The target is a bacterial GCN5-related N-acetyltransferase.

Target sequence: MEYYFENLSNEDRKPVIDIFNHYIENSFAAYFENKVSYDFFNGFMRISEGYPRIAVKSNNGELIGFALLRPYNPIPTFRRTAVISYFIKPTHIRKGIGKSILENLIGKAKEMGIDSILASISSLNEISINFHLKNGFMKCGVLSKVGHKFGKDFDEILMQKIL

Starting nanobody, numbered sequentially: ELQLVESGGGLVQAGGSLTVSCAASGRTFSIWTMGWSRQAPGKERELVAGIRWDGITSYADTVKGRFTISRDNAKNTLYLQMNSLKPEDTAMYYCAAVKILGVSMFKEYWGQGTQVTVSG

Predicted starting complex, target first:
Amino acid sequence: MEYYFENLSNEDRKPVIDIFNHYIENSFAAYFENKVSYDFFNGFMRISEGYPRIAVKSNNGELIGFALLRPYNPIPTFRRTAVISYFIKPTHIRKGIGKSILENLIGKAKEMGIDSILASISSLNEISINFHLKNGFMKCGVLSKVGHKFGKDFDEILMQKIL
Amino acid sequence: ELQLVESGGGLVQAGGSLTVSCAASGRTFSIWTMGWSRQAPGKERELVAGIRWDGITSYADTVKGRFTISRDNAKNTLYLQMNSLKPEDTAMYYCAAVKILGVSMFKEYWGQGTQVTVSG
Repeated sequence: MEYYFENLSNEDRKPVIDIFNHYIENSFAAYFENKVSYDFFNGFMRISEGYPRIAVKSNNGELIGFALLRPYNPIPTFRRTAVISYFIKPTHIRKGIGKSILENLIGKAKEMGIDSILASISSLNEISINFHLKNGFMKCGVLSKVGHKFGKDFDEILMQKIL
Repeated sequence: ELQLVESGGGLVQAGGSLTVSCAASGRTFSIWTMGWSRQAPGKERELVAGIRWDGITSYADTVKGRFTISRDNAKNTLYLQMNSLKPEDTAMYYCAAVKILGVSMFKEYWGQGTQVTVSG
């Protein structure tokens, strides 16, 4: 394979936020309207504490993607449910990396007793919706016209994979 | 609303020890993932230590073995015990907490900070 996984670490801060900011400014895959500072990386690490989180690196050590699970809700009643987030550098999409990320995180989720994974996807991100459907997620909710970005309204599509 | 107030900073000699604490307001202290970050002049704010609601802890490599994070849910207080302090530990220390805003979003909160200065 032309890439490998490592645990996400502080050294990944700059390239992680650069990828995230690309999607903030150029897509509906991230819901922020404006770029975040590199300090936002601390938020990713804190929310995912004790949950699987990975860096995706090319064979030359370049970070080309990242992914994490985090709690759906910190109240103990909801501890078996996680939320997935992942982003792949645009130059490396459509190479099977997304499926490999998902398989890795699902395996780790099962090991820690997670039995439900949720994703929140903009209705205008049809590629992501179809990817998740093909990988065993089902639509479990639609929040109609709750988002607005780039002058366009969108729905929040909630998708769930039961493990 | 969550409010975080740090205290216990001060001047300490290299090799010394100091405990900083964070008083948190709110009835949901025990379910937050919380931690400490620090910011030295001209540098990024970096994660120092974290503690989950279930007690799992994490530490930056630069402080492992020297710093200990703990929480007292009865007192709504977070602690950072800092031992074997070095001049490079000099920074403003911030208590931080993460609030989940739904499936799509989360937000980190932090207080005003407490200054730790290590001389030597």

All structures and binding outcomes here are computed predictions, not measurements.

Candidate 1: G35→D and S104→W. Predicted hold on the target: far looser. In the starting design, which remains the parent, G35 in CDR1 grazes target R46 and S104 in CDR3 rests against target Y31. The candidate has no reliable pose, so crowding at these small residues is only a possible explanation.

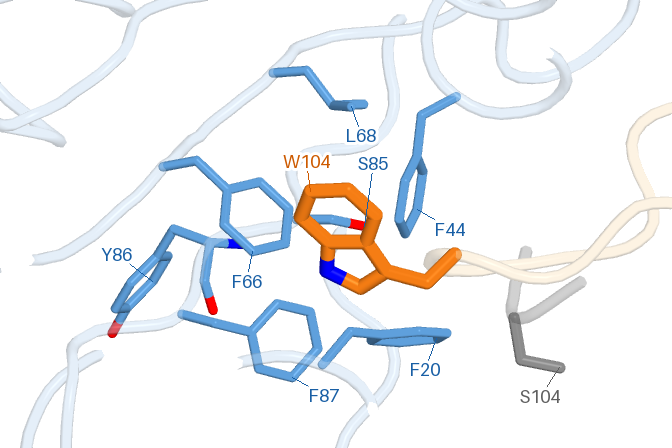
S104→W overlaid on the parent's pose, with the old side chain gray, the new one orange and target residues, including F44, L68 and Y86, blue. These views use one predicted model apiece and draw its polar contacts as dashes; a bond that most other predictions lack is treated as absent in the text.

In candidate 2, I100→L with M105→E is predicted to weaken binding. L100 keeps target I47, P71 and P74 and trades N73 for R70. E105 gives up methionine's contact with target F32, and binder V103 loses target L118. Reduced hydrophobic packing may contribute, and both substitutions are dropped.

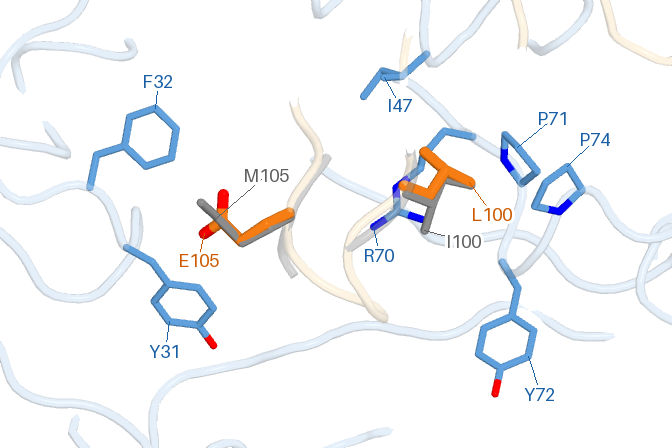
I100→L and M105→E near target Y31, F32, I47, R70 and P74.

Once I31→L and F106→W are made, candidate 3 is expected to grip more tightly than the parent. L31 in CDR1 settles against target I75. W106 in CDR3 keeps the target's helical patch of F40, G43, F44 and I47 and also reaches R70, plausibly because its ring is larger. Binder S104 and E108 gain hydrogen bonds to target E156 and the G43 backbone, respectively. Neither substitution can be credited alone, and both enter the new parent.

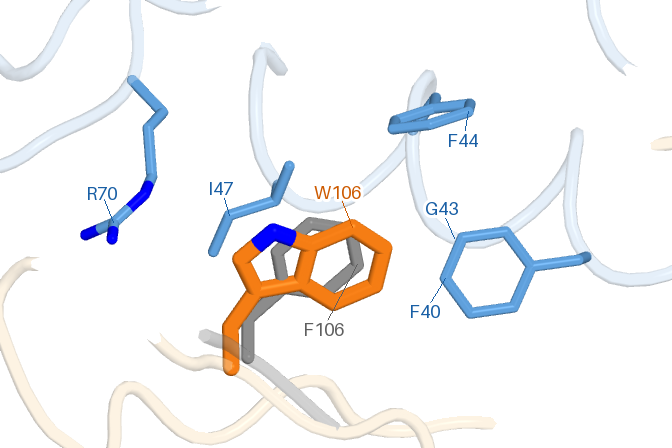
F106→W among target F40, G43, F44, I47 and R70.

Candidate 4: T33→S and G35→D. Modelled hold: far looser. D35 forms a salt bridge with target R46, but binder S37 loses its hydrogen bond to that arginine, and S33 lacks threonine's contact with target E49. The new charge pair apparently cannot repay the disruption. The parent stays.

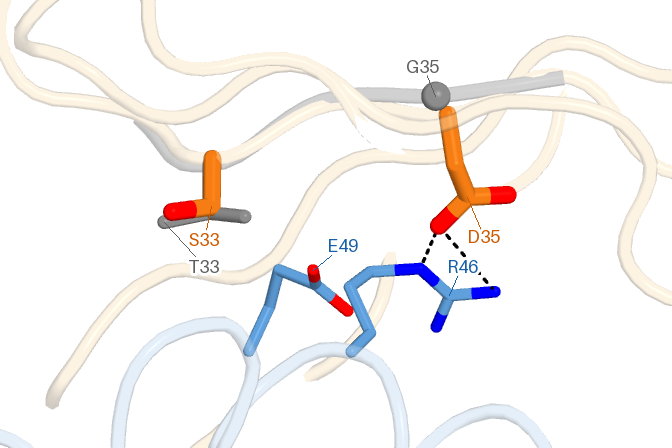
T33→S and G35→D beside target R46 and E49.

In candidate 5, V103→E with M105→W weakens predicted binding. E103 keeps the backbone hydrogen bond to target R70 and the contact with Y72, but loses V83, L118 and L158, a hydrophobic group likely to suit a carboxylate poorly. Binder position 105 only brushes target R70 with either side chain. Neither substitution is kept.

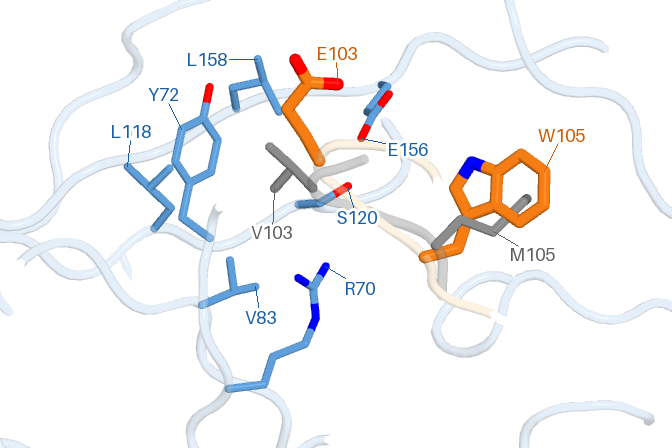
V103→E and M105→W with target R70, Y72, V83, L118 and L158.

With W53→Y, I100→M, V103→L and W106→F, candidate 6 is expected to grip more loosely than the parent. Y53 in CDR2 gains a hydrogen bond to target Y51 while losing R79, and M100 keeps isoleucine's partners. L103 exchanges target V83, L118 and L158 for S120, and F106 no longer reaches target R70. Shape may matter alongside hydrophobicity at 103, though the effects cannot be separated. The parent stands.

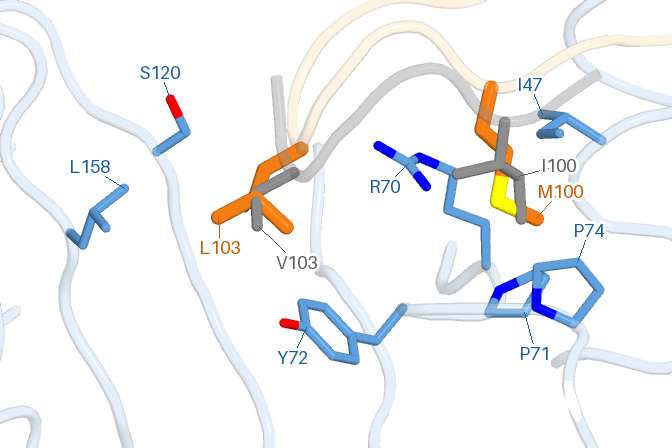
V103→L and I100→M near target I47, R70, Y72, S120 and L158.

Candidate 7: R52→N and V98→E. Computed hold: looser. N52 hydrogen-bonds to the backbone of target E49, and E98 adds a salt bridge to target R46. However, binder S37 again loses its bond to R46, and binder I100 leaves target I47. An added acid may unsettle the packing around this arginine. The pair is discarded.

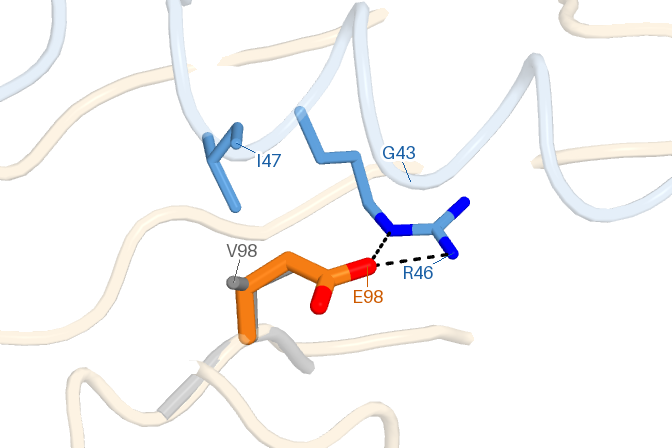
V98→E beside target G43, R46 and I47.

In candidate 8, W53→F with G102→T strengthens predicted binding. F53 loses target R79 but still lies against P71 and P74, so a smaller aromatic ring seems sufficient for these prolines. T102 preserves the backbone hydrogen bond to target R70, and binder R52 gains contact with target Y51. These modest differences do not clearly explain the gain. This becomes the parent.

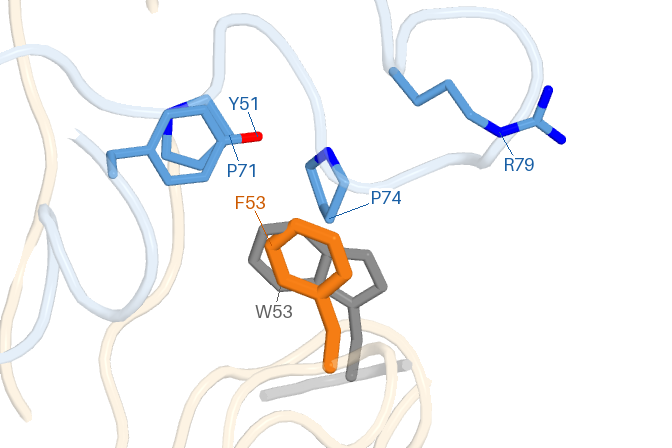
W53→F with target Y51, P71, P74 and R79.

Once I100→W and W106→Y are made, candidate 9 is predicted to grip far more loosely. The parent's I100 and W106 both lean on target I47, with I100 also against P71 and P74. Tryptophan may be too bulky at 100, but there is no dependable pose to check this against. The parent is retained.

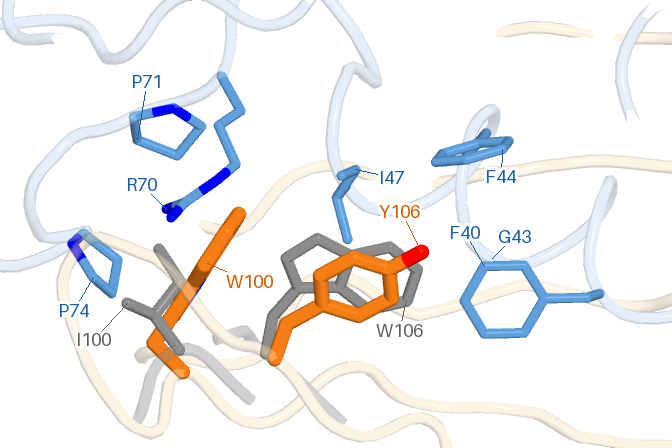
I100→W and W106→Y near target F40, F44, I47, P71 and P74.

Candidate 10: W32→L, L101→V, M105→S and K107→E. Predicted hold: tighter. Binder positions 32, 101 and 107 make no lasting target contact before or after, and 105 still just skims target R70. Binder R45, in the framework, gains a salt bridge with target D39. The substituted residues' contacts do not explain the result, which may be indirect. All four are carried forward.

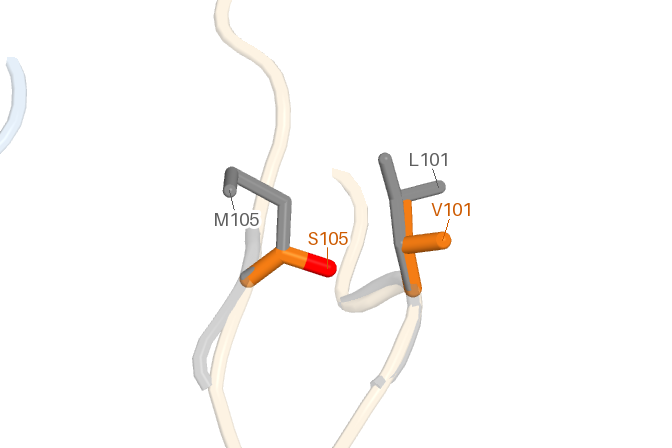
M105→S and L101→V, with no target residue close enough to draw.

In candidate 11, G35→Q with F53→E greatly weakens modelled binding. Q35 lies against target R46 and hydrogen-bonds to E49 and the M45 backbone, yet binder T33 and S37 both lose R46. E53 abandons the ring's packing against target P71 and P74. The new polar bonds appear a poor exchange, and the parent stays.

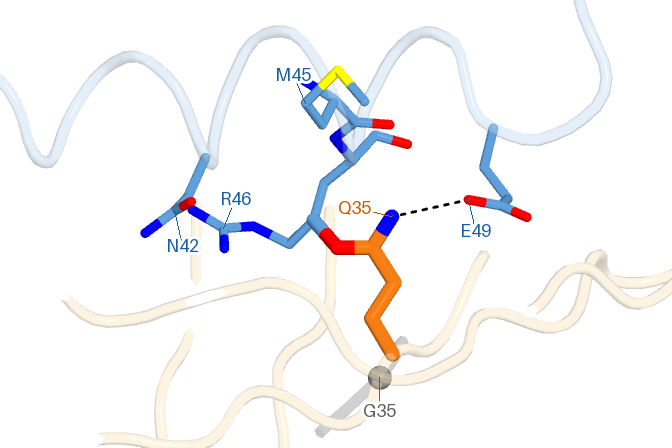
G35→Q among target N42, M45, R46 and E49.

With G35→W and E108→N, candidate 12 is expected to grip far more loosely than the parent. W35 presses against target R46, while binder T33 loses target R46 and E49, and binder S37 loses its hydrogen bond. N108 also forfeits the bond to the target's G43 backbone. A side chain at 35 seems to disturb how R46 sits against the binder. Both substitutions are dropped.

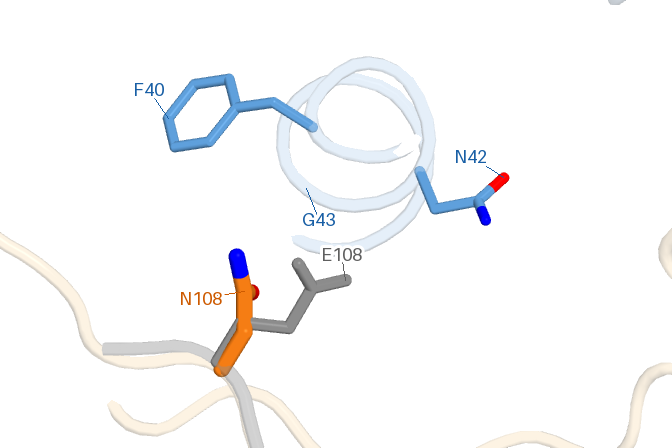
E108→N near target F40, N42 and G43.

Candidate 13: S58→F and S104→T. Computed hold: far looser. The parent's serines hydrogen-bond to target E49 and E156, respectively. Their replacements still touch those glutamates, but neither bonds, even though threonine has a hydroxyl. Covering carboxylates without bonding to them is probably costly. The parent is unchanged.

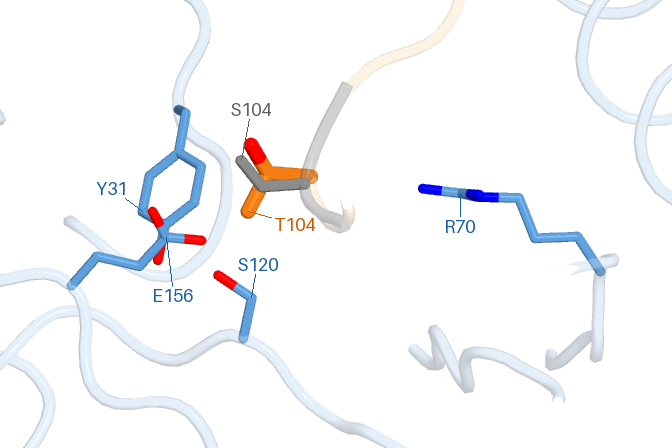
S104→T with target Y31, R70, S120 and E156.

In candidate 14, L31→T, M34→Q, V98→E and I100→Q together greatly weaken predicted binding. In the parent, L31 meets target P74, M34 grazes target R46, and V98 and I100 cover target I47 and its surroundings. Making these hydrophobic residues polar plausibly undoes that packing, though no trustworthy pose emerges. None is kept.

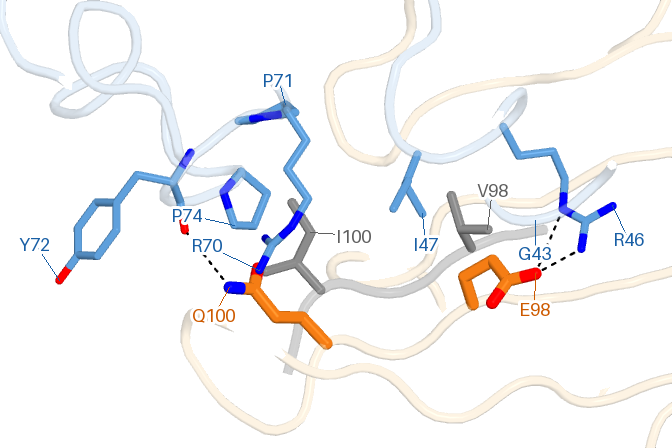
I100→Q and V98→E near target R46, I47, P71, Y72 and P74.

Once G35→R and S104→D are made, candidate 15 is expected to grip far more loosely than the parent. Its placement is uncertain, but the parent's contacts suggest charge repulsion: R35 would sit near target R46, and D104 would face target E156, serine's hydrogen-bond partner. The parent stands.

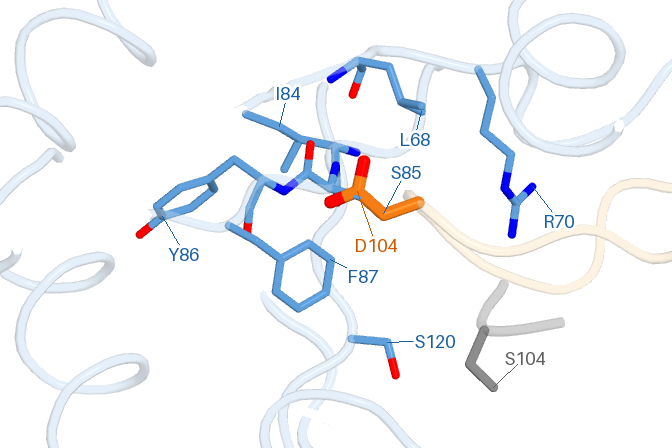
S104→D overlaid on the parent's pose, near target L68, R70, S85 and S120.

The best design overall is candidate 10, predicted to bind far better than the start, with a confidently modelled interface. It carries I31→L, W32→L, W53→F, L101→V, G102→T, M105→S, F106→W and K107→E.

Final sequence: ELQLVESGGGLVQAGGSLTVSCAASGRTFSLLTMGWSRQAPGKERELVAGIRFDGITSYADTVKGRFTISRDNAKNTLYLQMNSLKPEDTAMYYCAAVKIVTVSSWEEYWGQGTQVTVSG

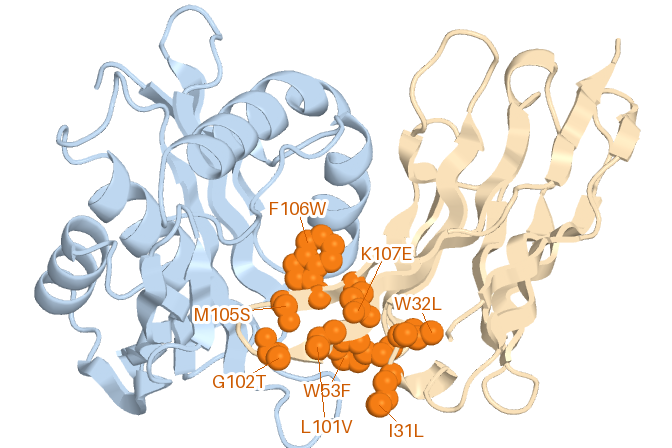
The final complex, with the target pale blue, the binder pale orange and side chains that differ from the start as orange spheres.

The predictions favor a hydrophobic CDR3 core: V98 and I100 over target I47, V103 against target Y72, V83, L118 and L158, and a large aromatic, here tryptophan, at 106 against target F40 and F44. Nonpolar binder residues L31 and F53 suit the surface around target P74. Hydrogen bonds frame this core, running from binder to target: S37 to R46, S58 to E49, S104 to E156, E108 to the G43 backbone, and the backbone of 102 and 103 to R70.

The predictions also favor keeping glycine at binder position 35, since every candidate replacing it fares far worse, even with new bonds. They disfavor acids at binder positions 53, 98 and 103, and replacing I100 or the serines at 58 and 104. Because substitutions always come in groups, each positional preference remains an inference.